Researcher: The target is an SH3b domain-containing protein.

Target sequence: MKKLAIDMADIEVRKNLIHNTESGWYPTVNEDGENVLVMLDKGKGMDVRTEQSNGWIRVDSYDEDGYFEGDSFDGRWNK

Starting minibinder: MSEMEELAERIARALGDRLMSRLDEEPIVRFIESIRIQGEPLDDEVIRIRVMVRLKRIPGLTDEMADETERRVGDLAADLLEEIAEELRRE

Predicted complex (target, then binder):
């Protein structure tokens, strides 16, 4: 798994971010150069949206304690 | 059933089969109660795949172990989706 520009693998890092950052959308870039949008809801959780290089849009969801809740993947298919 | 609906279901089923096969090789499989994979079209061009993991209630399963387990499943799903998409595009 490729890491974000910040180390999102650490539960305490995620929890700290959720509780200490104002709600909003925060663009960044991961180690692979993929665009990431961190969508924070202060005190309640966050969604991390990655524009993967393979063309799929991945969203990782985290609850108020920083625990991972699940993934979704959006993929475009040409006609 | 629409063409995109059929495609989304086909991809979700393929992911489920491969993910379960791959997880049988992982030590973390002992922590997993179930995995639910759902595929649906968002529109005429985009498919959404959702991966949801339920963990067993096991004494001694720490929050960190649970988090690693769920994240590992997501990472495997991402890799497998890339493989599935490449294979289907060759058809």
């Amino acid at each position: 798994m490729k890491k974000l520009a910040i180390d999102m693998a650490d539960i305490e890092v995620r929890k700290n971010l959720i509780h200490n950052t104002e709600s909003g959308w925060y663009p960044t870039v991961n180690e692979d150069g993929e665009n990431v949008l961190v969508m924070l809801d202060k005190g309640k959780g966050m969604d991390v949206r990655t524009e993967q290089s393979n063309g799929w849009i991945r969203v990782d969801s985290y609850d108020e304690d920083g625990y991972f809740e699940g993934d979704s993947f959006d993929g475009r298919w040409n006609k | 059933m629409s063409e995109m609906e059929e495609l989304a279901e086909r991809i979700a089923r393929a992911l489920g089969d491969r993910l379960m096969s791959r997880l049988d090789e992982e030590p973390i499989v002992r922590f997993i109660e179930s995995i639910r994979i759902q595929g649906e079209p968002l529109d005429d061009e985009v498919i959404r795949i959702r991966v949801m993991v339920r963990l067993k209630r096991i004494p001694g399963l720490t929050d960190e172990m649970a988090d690693e387990t769920e994240r590992r499943v997501g990472d495997l799903a991402a890799d497998l989706l890339e493989e599935i998409a490449e294979e289907l595009r060759r058809e």

The structures and their effects on binding are computed estimates, with no experimental test behind them.

The first trial is p.Leu42Phe/p.Gly74Glu/p.Asp75Glu/p.Ala77Val. Binder Leu42 grazes target Asp74, and Gly74 grazes target Arg58, Asp71 and Phe73. Binder Asp75 salt-bridges that arginine, and Ala77 rests on that phenylalanine. What happens to binding?

Modeller: It likely drops sharply, and no reliable pose emerges. Glu74 may bring unwelcome charge near target Asp71, but the edits cannot be separated.

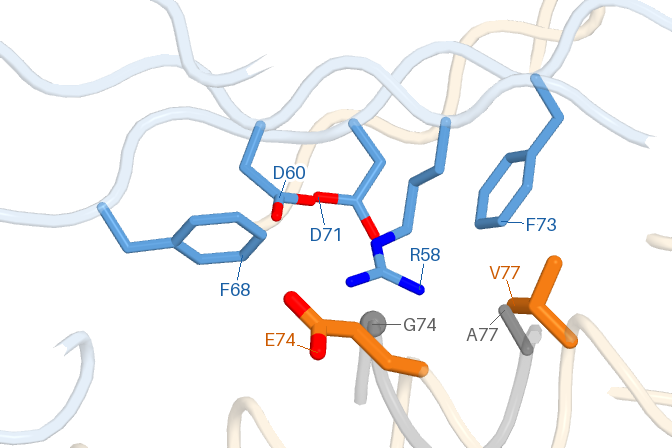
Binder p.Gly74Glu/p.Ala77Val near target Arg58, Asp71 and Phe73, with old side chains gray, new ones orange and target residues blue. The close-ups each come from a single predicted structure, whose polar contacts are dashed; only those that persist from model to model count as bonds in the text.

Researcher: Binder Arg48 lies against target Ser72 and salt-bridges Asp74, while binder Arg71 touches target Ala9 near the like-charged Arg14. Tell me whether p.Arg48Leu/p.Arg71Tyr affects binding.

Modeller: It seems to: predicted binding weakens greatly. Leu48 touches target Asp74 without a salt bridge, and Tyr71 only brushes target Arg58. The binder's second strand slips along the target to new backbone partners, so the bridge may help hold it in register.

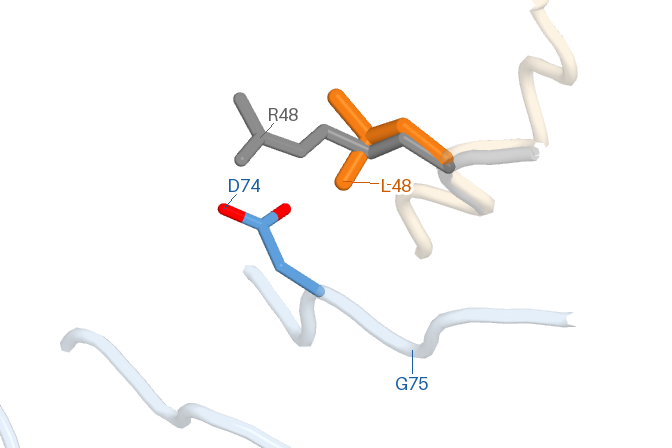
Binder p.Arg48Leu by target Asp74 and Gly75, with the old binder overlaid on the new pose.

Researcher: Your verdict on p.Leu42Val/p.Asp63Glu/p.Asp75Phe/p.Leu81Glu? On the target, Leu42 grazes Asp74, Asp63 hydrogen-bonds to Tyr67, Asp75 pairs with Arg58, and Leu81 sits against Trp56 and Phe73.

Modeller: A large predicted hindrance. The binder docks differently, and none of the new residues keeps a steady contact. Losing a salt bridge and putting charge against aromatic rings are both plausible causes.

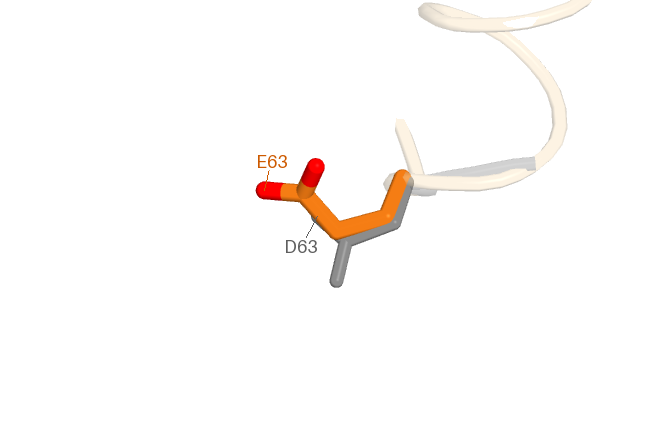
Binder p.Asp63Glu, with the old binder overlaid on the new pose and no target residue close enough to draw.

Researcher: Binder Gly74 skims target Arg58, Asp71 and Phe73, and binder Leu88 rests on target Trp77. What happens with p.Gly74Ile/p.Leu88Asn?

Modeller: Binding likely goes up, and this replaces the starting design as the reference. Ile74 packs against target Phe68 and Asp71, while Asn88 still touches target Trp77. Isoleucine probably fills space that glycine leaves empty, though Asn88 may contribute.

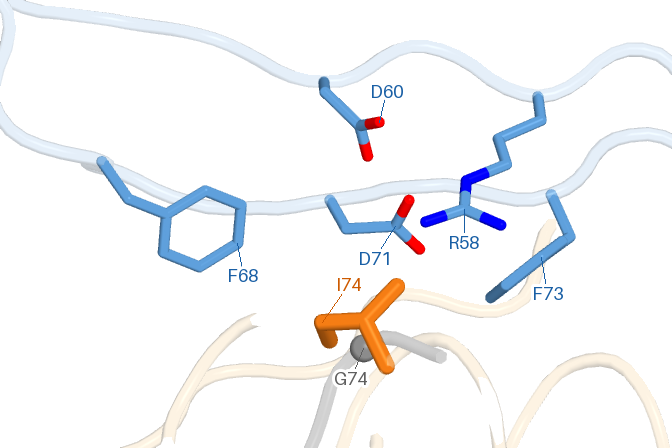
Binder p.Gly74Ile among target Arg58, Phe68, Asp71 and Phe73.

Researcher: Tell me whether p.Ile47Tyr/p.Arg50His/p.Arg71Leu/p.Ala78Ser matters. On the target, Ile47 touches Trp56 and bonds backbone to backbone with Gly75, Arg50 grazes Asp71 and Ser72, Arg71 touches Ala9, and Ala78 meets Phe73.

Modeller: It seems to: modelled binding is much weaker. Yet Tyr47 adds target Arg76 and Trp77, Leu71 reaches target Phe68, Ser78 hydrogen-bonds to target Gln52, and His50 changes little. Some packing elsewhere disappears, but the contacts don't explain so large a drop.

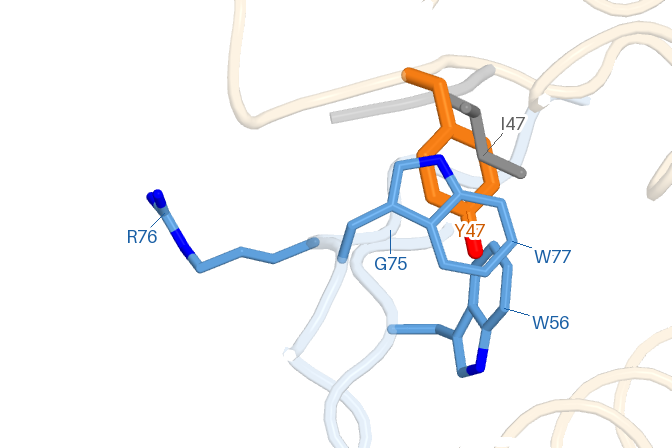
Binder p.Ile47Tyr beside target Trp56, Gly75, Arg76 and Trp77.

Researcher: Is p.Ile47Val/p.Asp67Gly a help, a hindrance or neither? Binder Ile47 meets target Trp56 and Gly75, and binder Asp67 touches target Ile11 and salt-bridges Arg14.

Modeller: A hindrance, by prediction. Val47 keeps its contacts, but Gly67 loses the bridge and hardly reaches target Ile11. Removing that side chain is the likelier cause, especially as glycine tends to loosen helices.

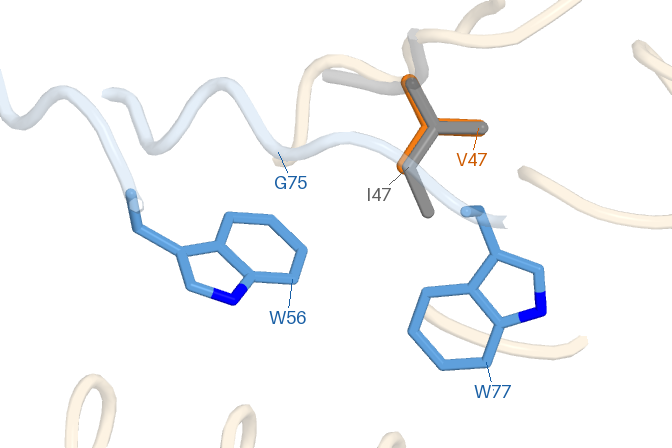
Binder p.Ile47Val near target Trp56, Gly75 and Trp77.

Researcher: What happens with p.Leu42Met/p.Arg48Glu/p.Ile49Glu/p.Glu64Arg? Binder Leu42 and Arg48 contact target Asp74, the latter through a salt bridge. Binder Ile49 pairs with the backbone of target Phe73, and Glu64 brushes target Ile11.

Modeller: Binding likely falls steeply, with no trustworthy pose. Glu48 could repel target Asp74, and Glu49 would put charge near an aromatic surface, though neither is tried alone.

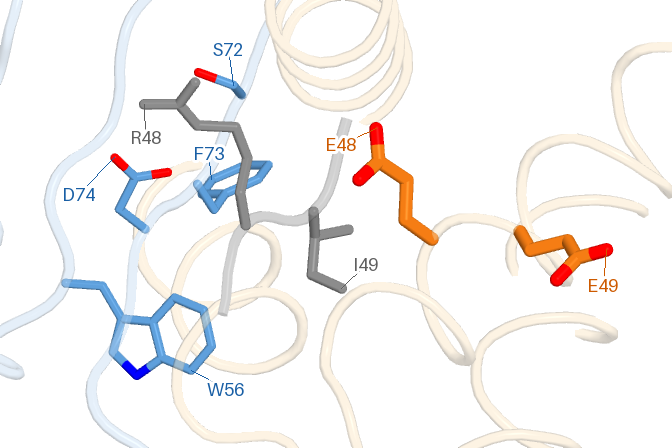
Binder p.Arg48Glu/p.Ile49Glu overlaid on the earlier pose, by target Trp56, Ser72, Phe73 and Asp74.

Researcher: Binder Asn88 touches target Trp77, and binder Glu91 has no lasting contact. Does p.Asn88Leu/p.Glu91Gln affect binding?

Modeller: It seems to: predicted binding weakens. Leu88 still meets the tryptophan and Gln91 stays free. Binder Val51 loses its backbone bond to target Asp71, but the local contacts offer no clear explanation.

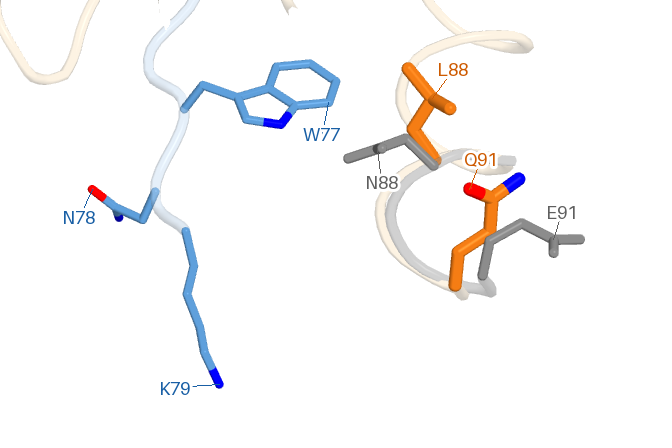
Binder p.Asn88Leu/p.Glu91Gln with target Trp77, Asn78 and Lys79.

Researcher: Your verdict on p.Glu70Phe/p.Asn88Leu? Binder Glu70 lies against target Phe68, and Asn88 against target Trp77.

Modeller: A major hindrance in the prediction. The pose changes, with Phe70 now on target Arg58, Asp71 and Phe73, while Leu88 keeps target Trp77. The new ring may favor a competing arrangement.

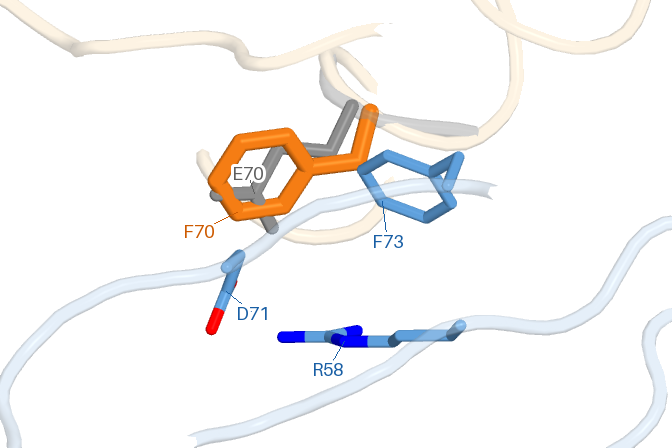
Binder p.Glu70Phe by target Arg58, Asp71 and Phe73, with the old binder overlaid on the new pose.

Researcher: The binder's own Ile11 touches target Trp77, and its Leu81 covers target Trp56 and Phe73. What happens with p.Ile11Leu/p.Leu81Ala?

Modeller: Binding likely goes far down, in a different pose. Leu11 retains its contact, but Ala81 only skims target Trp56 and Trp77. Alanine is probably too small to cover the aromatic patch.

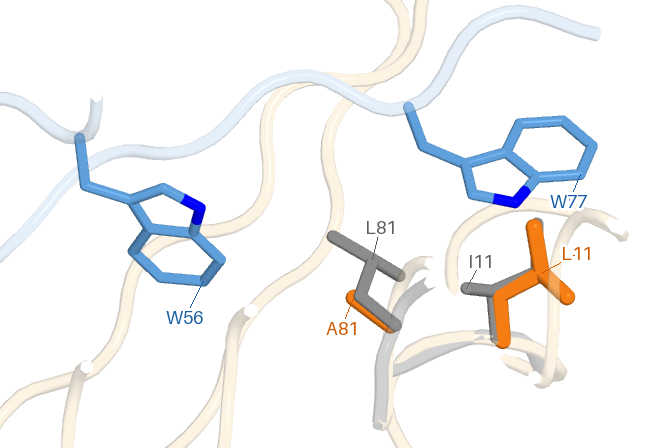
Binder p.Ile11Leu/p.Leu81Ala by target Trp56 and Trp77, with the old binder overlaid on the new pose.

Researcher: Tell me whether p.Glu45Arg/p.Arg50Gln/p.Asp63Arg/p.Leu81Val changes binding. On the target, Glu45 salt-bridges Arg76, Arg50 grazes Asp71 and Ser72, Asp63 hydrogen-bonds to Tyr67, and Leu81 covers Trp56 and Phe73.

Modeller: It appears to: computed binding weakens. Arg45 faces like charge at target Arg76, Arg63 loses the hydrogen bond, and Val81 no longer packs against target Phe73. Gln50 changes little. Repulsion and thinner packing could both contribute.

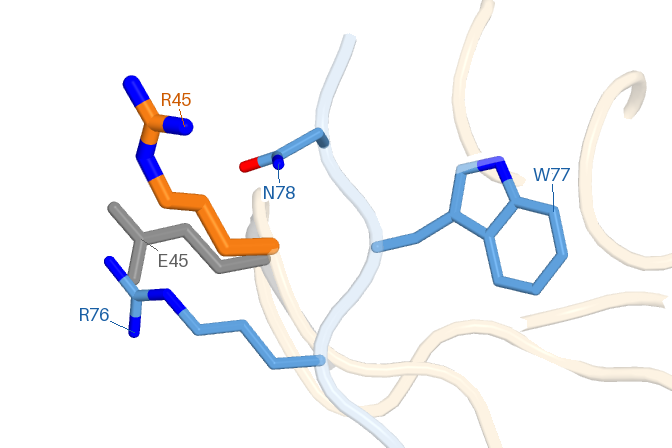
Binder p.Glu45Arg near target Arg76, Trp77 and Asn78.

Researcher: Binder Asp67 touches target Ile11 and salt-bridges Arg14, while binder Glu68 has no steady partner. Is p.Asp67Trp/p.Glu68Arg a help, a hindrance or neither?

Modeller: A predicted help, and it becomes the reference. Trp67 spreads across target Met8, Ala9, Arg14, Glu31 and Tyr62, hydrogen-bonding to the tyrosine. Arg68 only brushes target Ala9. The broad ring probably more than repays the lost salt bridge and binder Asp63's lost bond to target Tyr67.

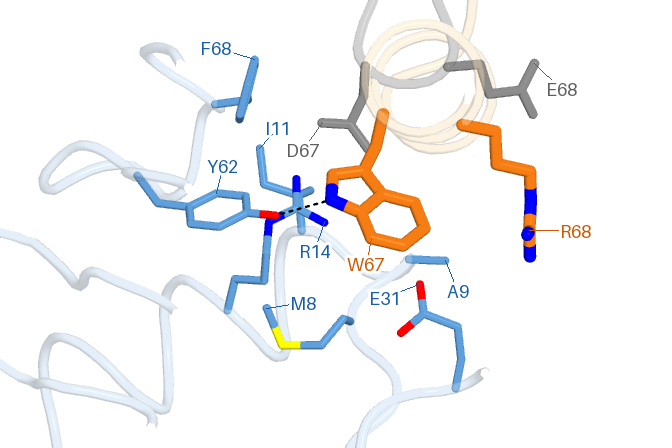
Binder p.Asp67Trp/p.Glu68Arg near target Met8, Ala9, Arg14, Glu31 and Tyr62.

Researcher: What happens with p.Glu45Tyr/p.Arg71Ile/p.Asn88Leu/p.Arg89Trp? On the target, Glu45 salt-bridges Arg76 and pairs with Trp77's backbone, Arg71 sits near the like-charged Arg58, Asn88 touches Trp77 and Lys79, and Arg89 grazes Asn78.

Modeller: Binding likely rises, making this the reference. Tyr45 keeps the backbone bond and trades the bridge for packing on target Asn78. Ile71 meets target Phe68, and Leu88 stays on target Trp77. Trp89 lies along target Trp77, Asn78 and Lys79, with a backbone hydrogen bond to the lysine. Added packing and less repulsion may share the credit.

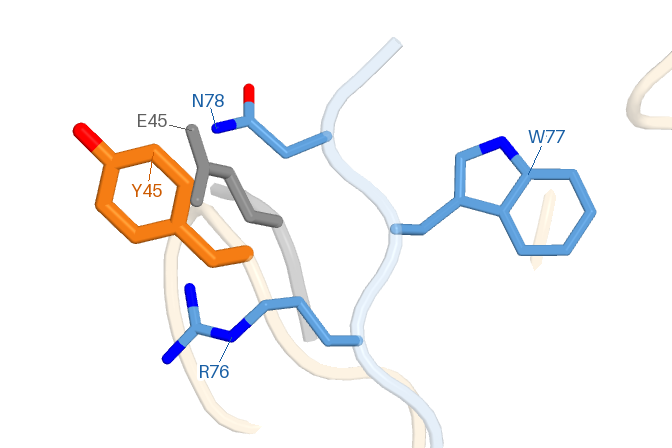
Binder p.Glu45Tyr beside target Arg76, Trp77 and Asn78.

Researcher: Binder Ile74 now contacts target Arg58, Phe68, Asp71 and Phe73, and binder Trp89 spans target Trp77 to Lys79. Does p.Ile74Gly/p.Trp89Arg affect binding?

Modeller: It seems to: predicted binding weakens. Gly74 hardly touches the target. Arg89 meets target Trp77 and bonds to Arg76's backbone, but leaves Asn78 and Lys79. At least one of the bulky residues probably matters.

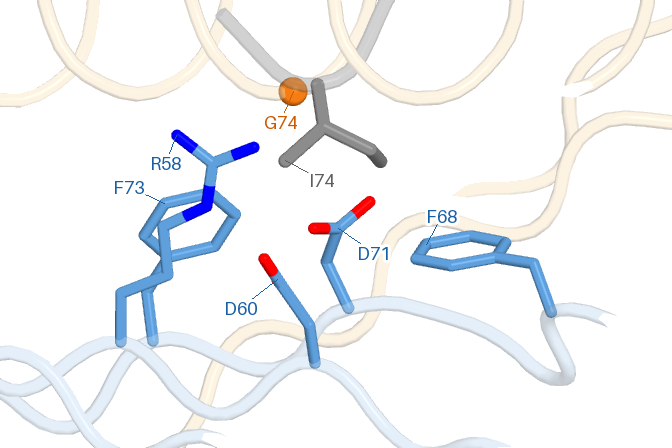
Binder p.Ile74Gly among target Arg58, Phe68, Asp71 and Phe73.

Researcher: Your verdict on p.Asp63Phe/p.Glu70Met? Binder Asp63 touches target Ile11, and Glu70 touches target Phe68.

Modeller: A severe predicted hindrance, with no dependable pose to explain it. Both edits replace an acid with a hydrophobic side chain, which this edge may not accommodate.

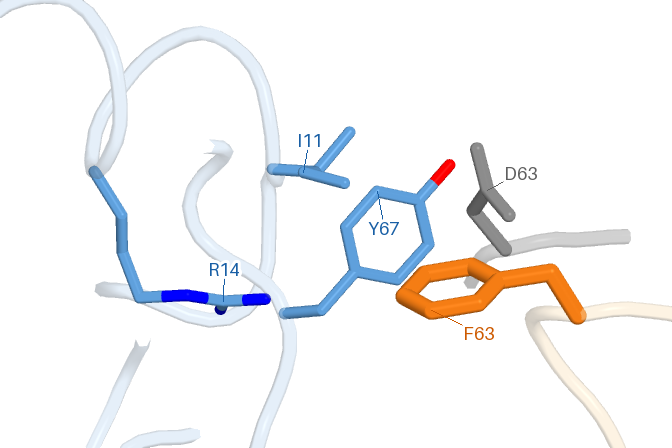
Binder p.Asp63Phe near target Ile11, Arg14 and Tyr67.

Researcher: What happens with p.Leu7Tyr/p.Arg50Lys/p.Glu70Phe/p.Leu88Arg? Binder Leu7 and Leu88 flank target Trp77, Arg50 grazes target Asp71 and Ser72, and Glu70 touches target Phe68.

Modeller: Binding likely drops a long way. Tyr7, Lys50 and Phe70 keep similar contacts, but Arg88 scarcely reaches target Trp77, and binder Ile47 and Ile71 lose their packing on target Trp77 and Phe68, respectively. Poorer coverage of those rings may be responsible.

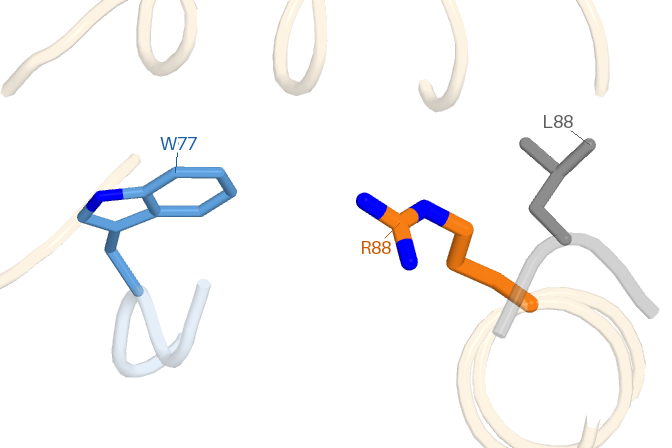
Binder p.Leu88Arg beside target Trp77.

Researcher: Which design comes out best?

Modeller: The reference carrying p.Glu45Tyr/p.Asp67Trp/p.Glu68Arg/p.Arg71Ile/p.Gly74Ile/p.Arg89Trp, with position 88 back at leucine. It is predicted to bind far better than the start, through a confidently modelled interface.

Final sequence: MSEMEELAERIARALGDRLMSRLDEEPIVRFIESIRIQGEPLDDYVIRIRVMVRLKRIPGLTDEMAWRTEIRVIDLAADLLEEIAEELWRE

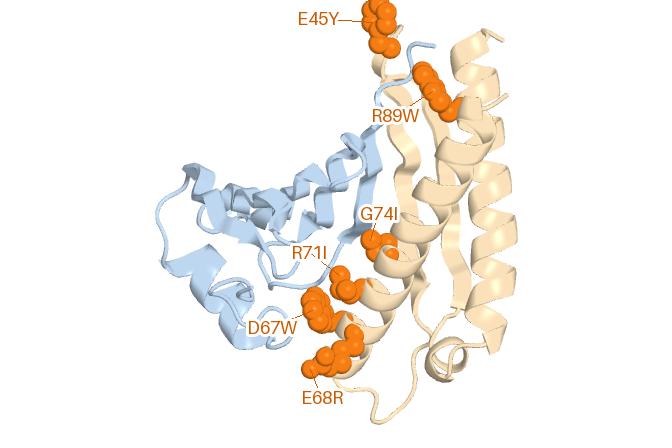
The final complex, with the target pale blue, the binder pale orange and side chains that differ from the start as orange spheres.

Researcher: So what does this target want from a binder?

Modeller: The predictions favor backbone pairing from binder positions 45, 47, 49 and 51 to target Trp77, Gly75, Phe73 and Asp71, with salt bridges from binder Arg48 to target Asp74 and binder Asp75 to target Arg58.

They also favor hydrophobic cover for the target's rings: binder Leu81 on Trp56 and Phe73, Ile71 and Ile74 on Phe68, and Leu7, Ile11, Leu88 and Trp89 around Trp77, although asparagine also serves at 88. Binder Trp67 suits the patch around target Met8, Arg14 and Tyr62.

They argue against shrinking binder position 81, glycine at 67, acids at 48, 49, 74 or 81, arginine at 45 or 88, and hydrophobic replacements for Glu70. Because edits always come in groups, each preference remains an inference.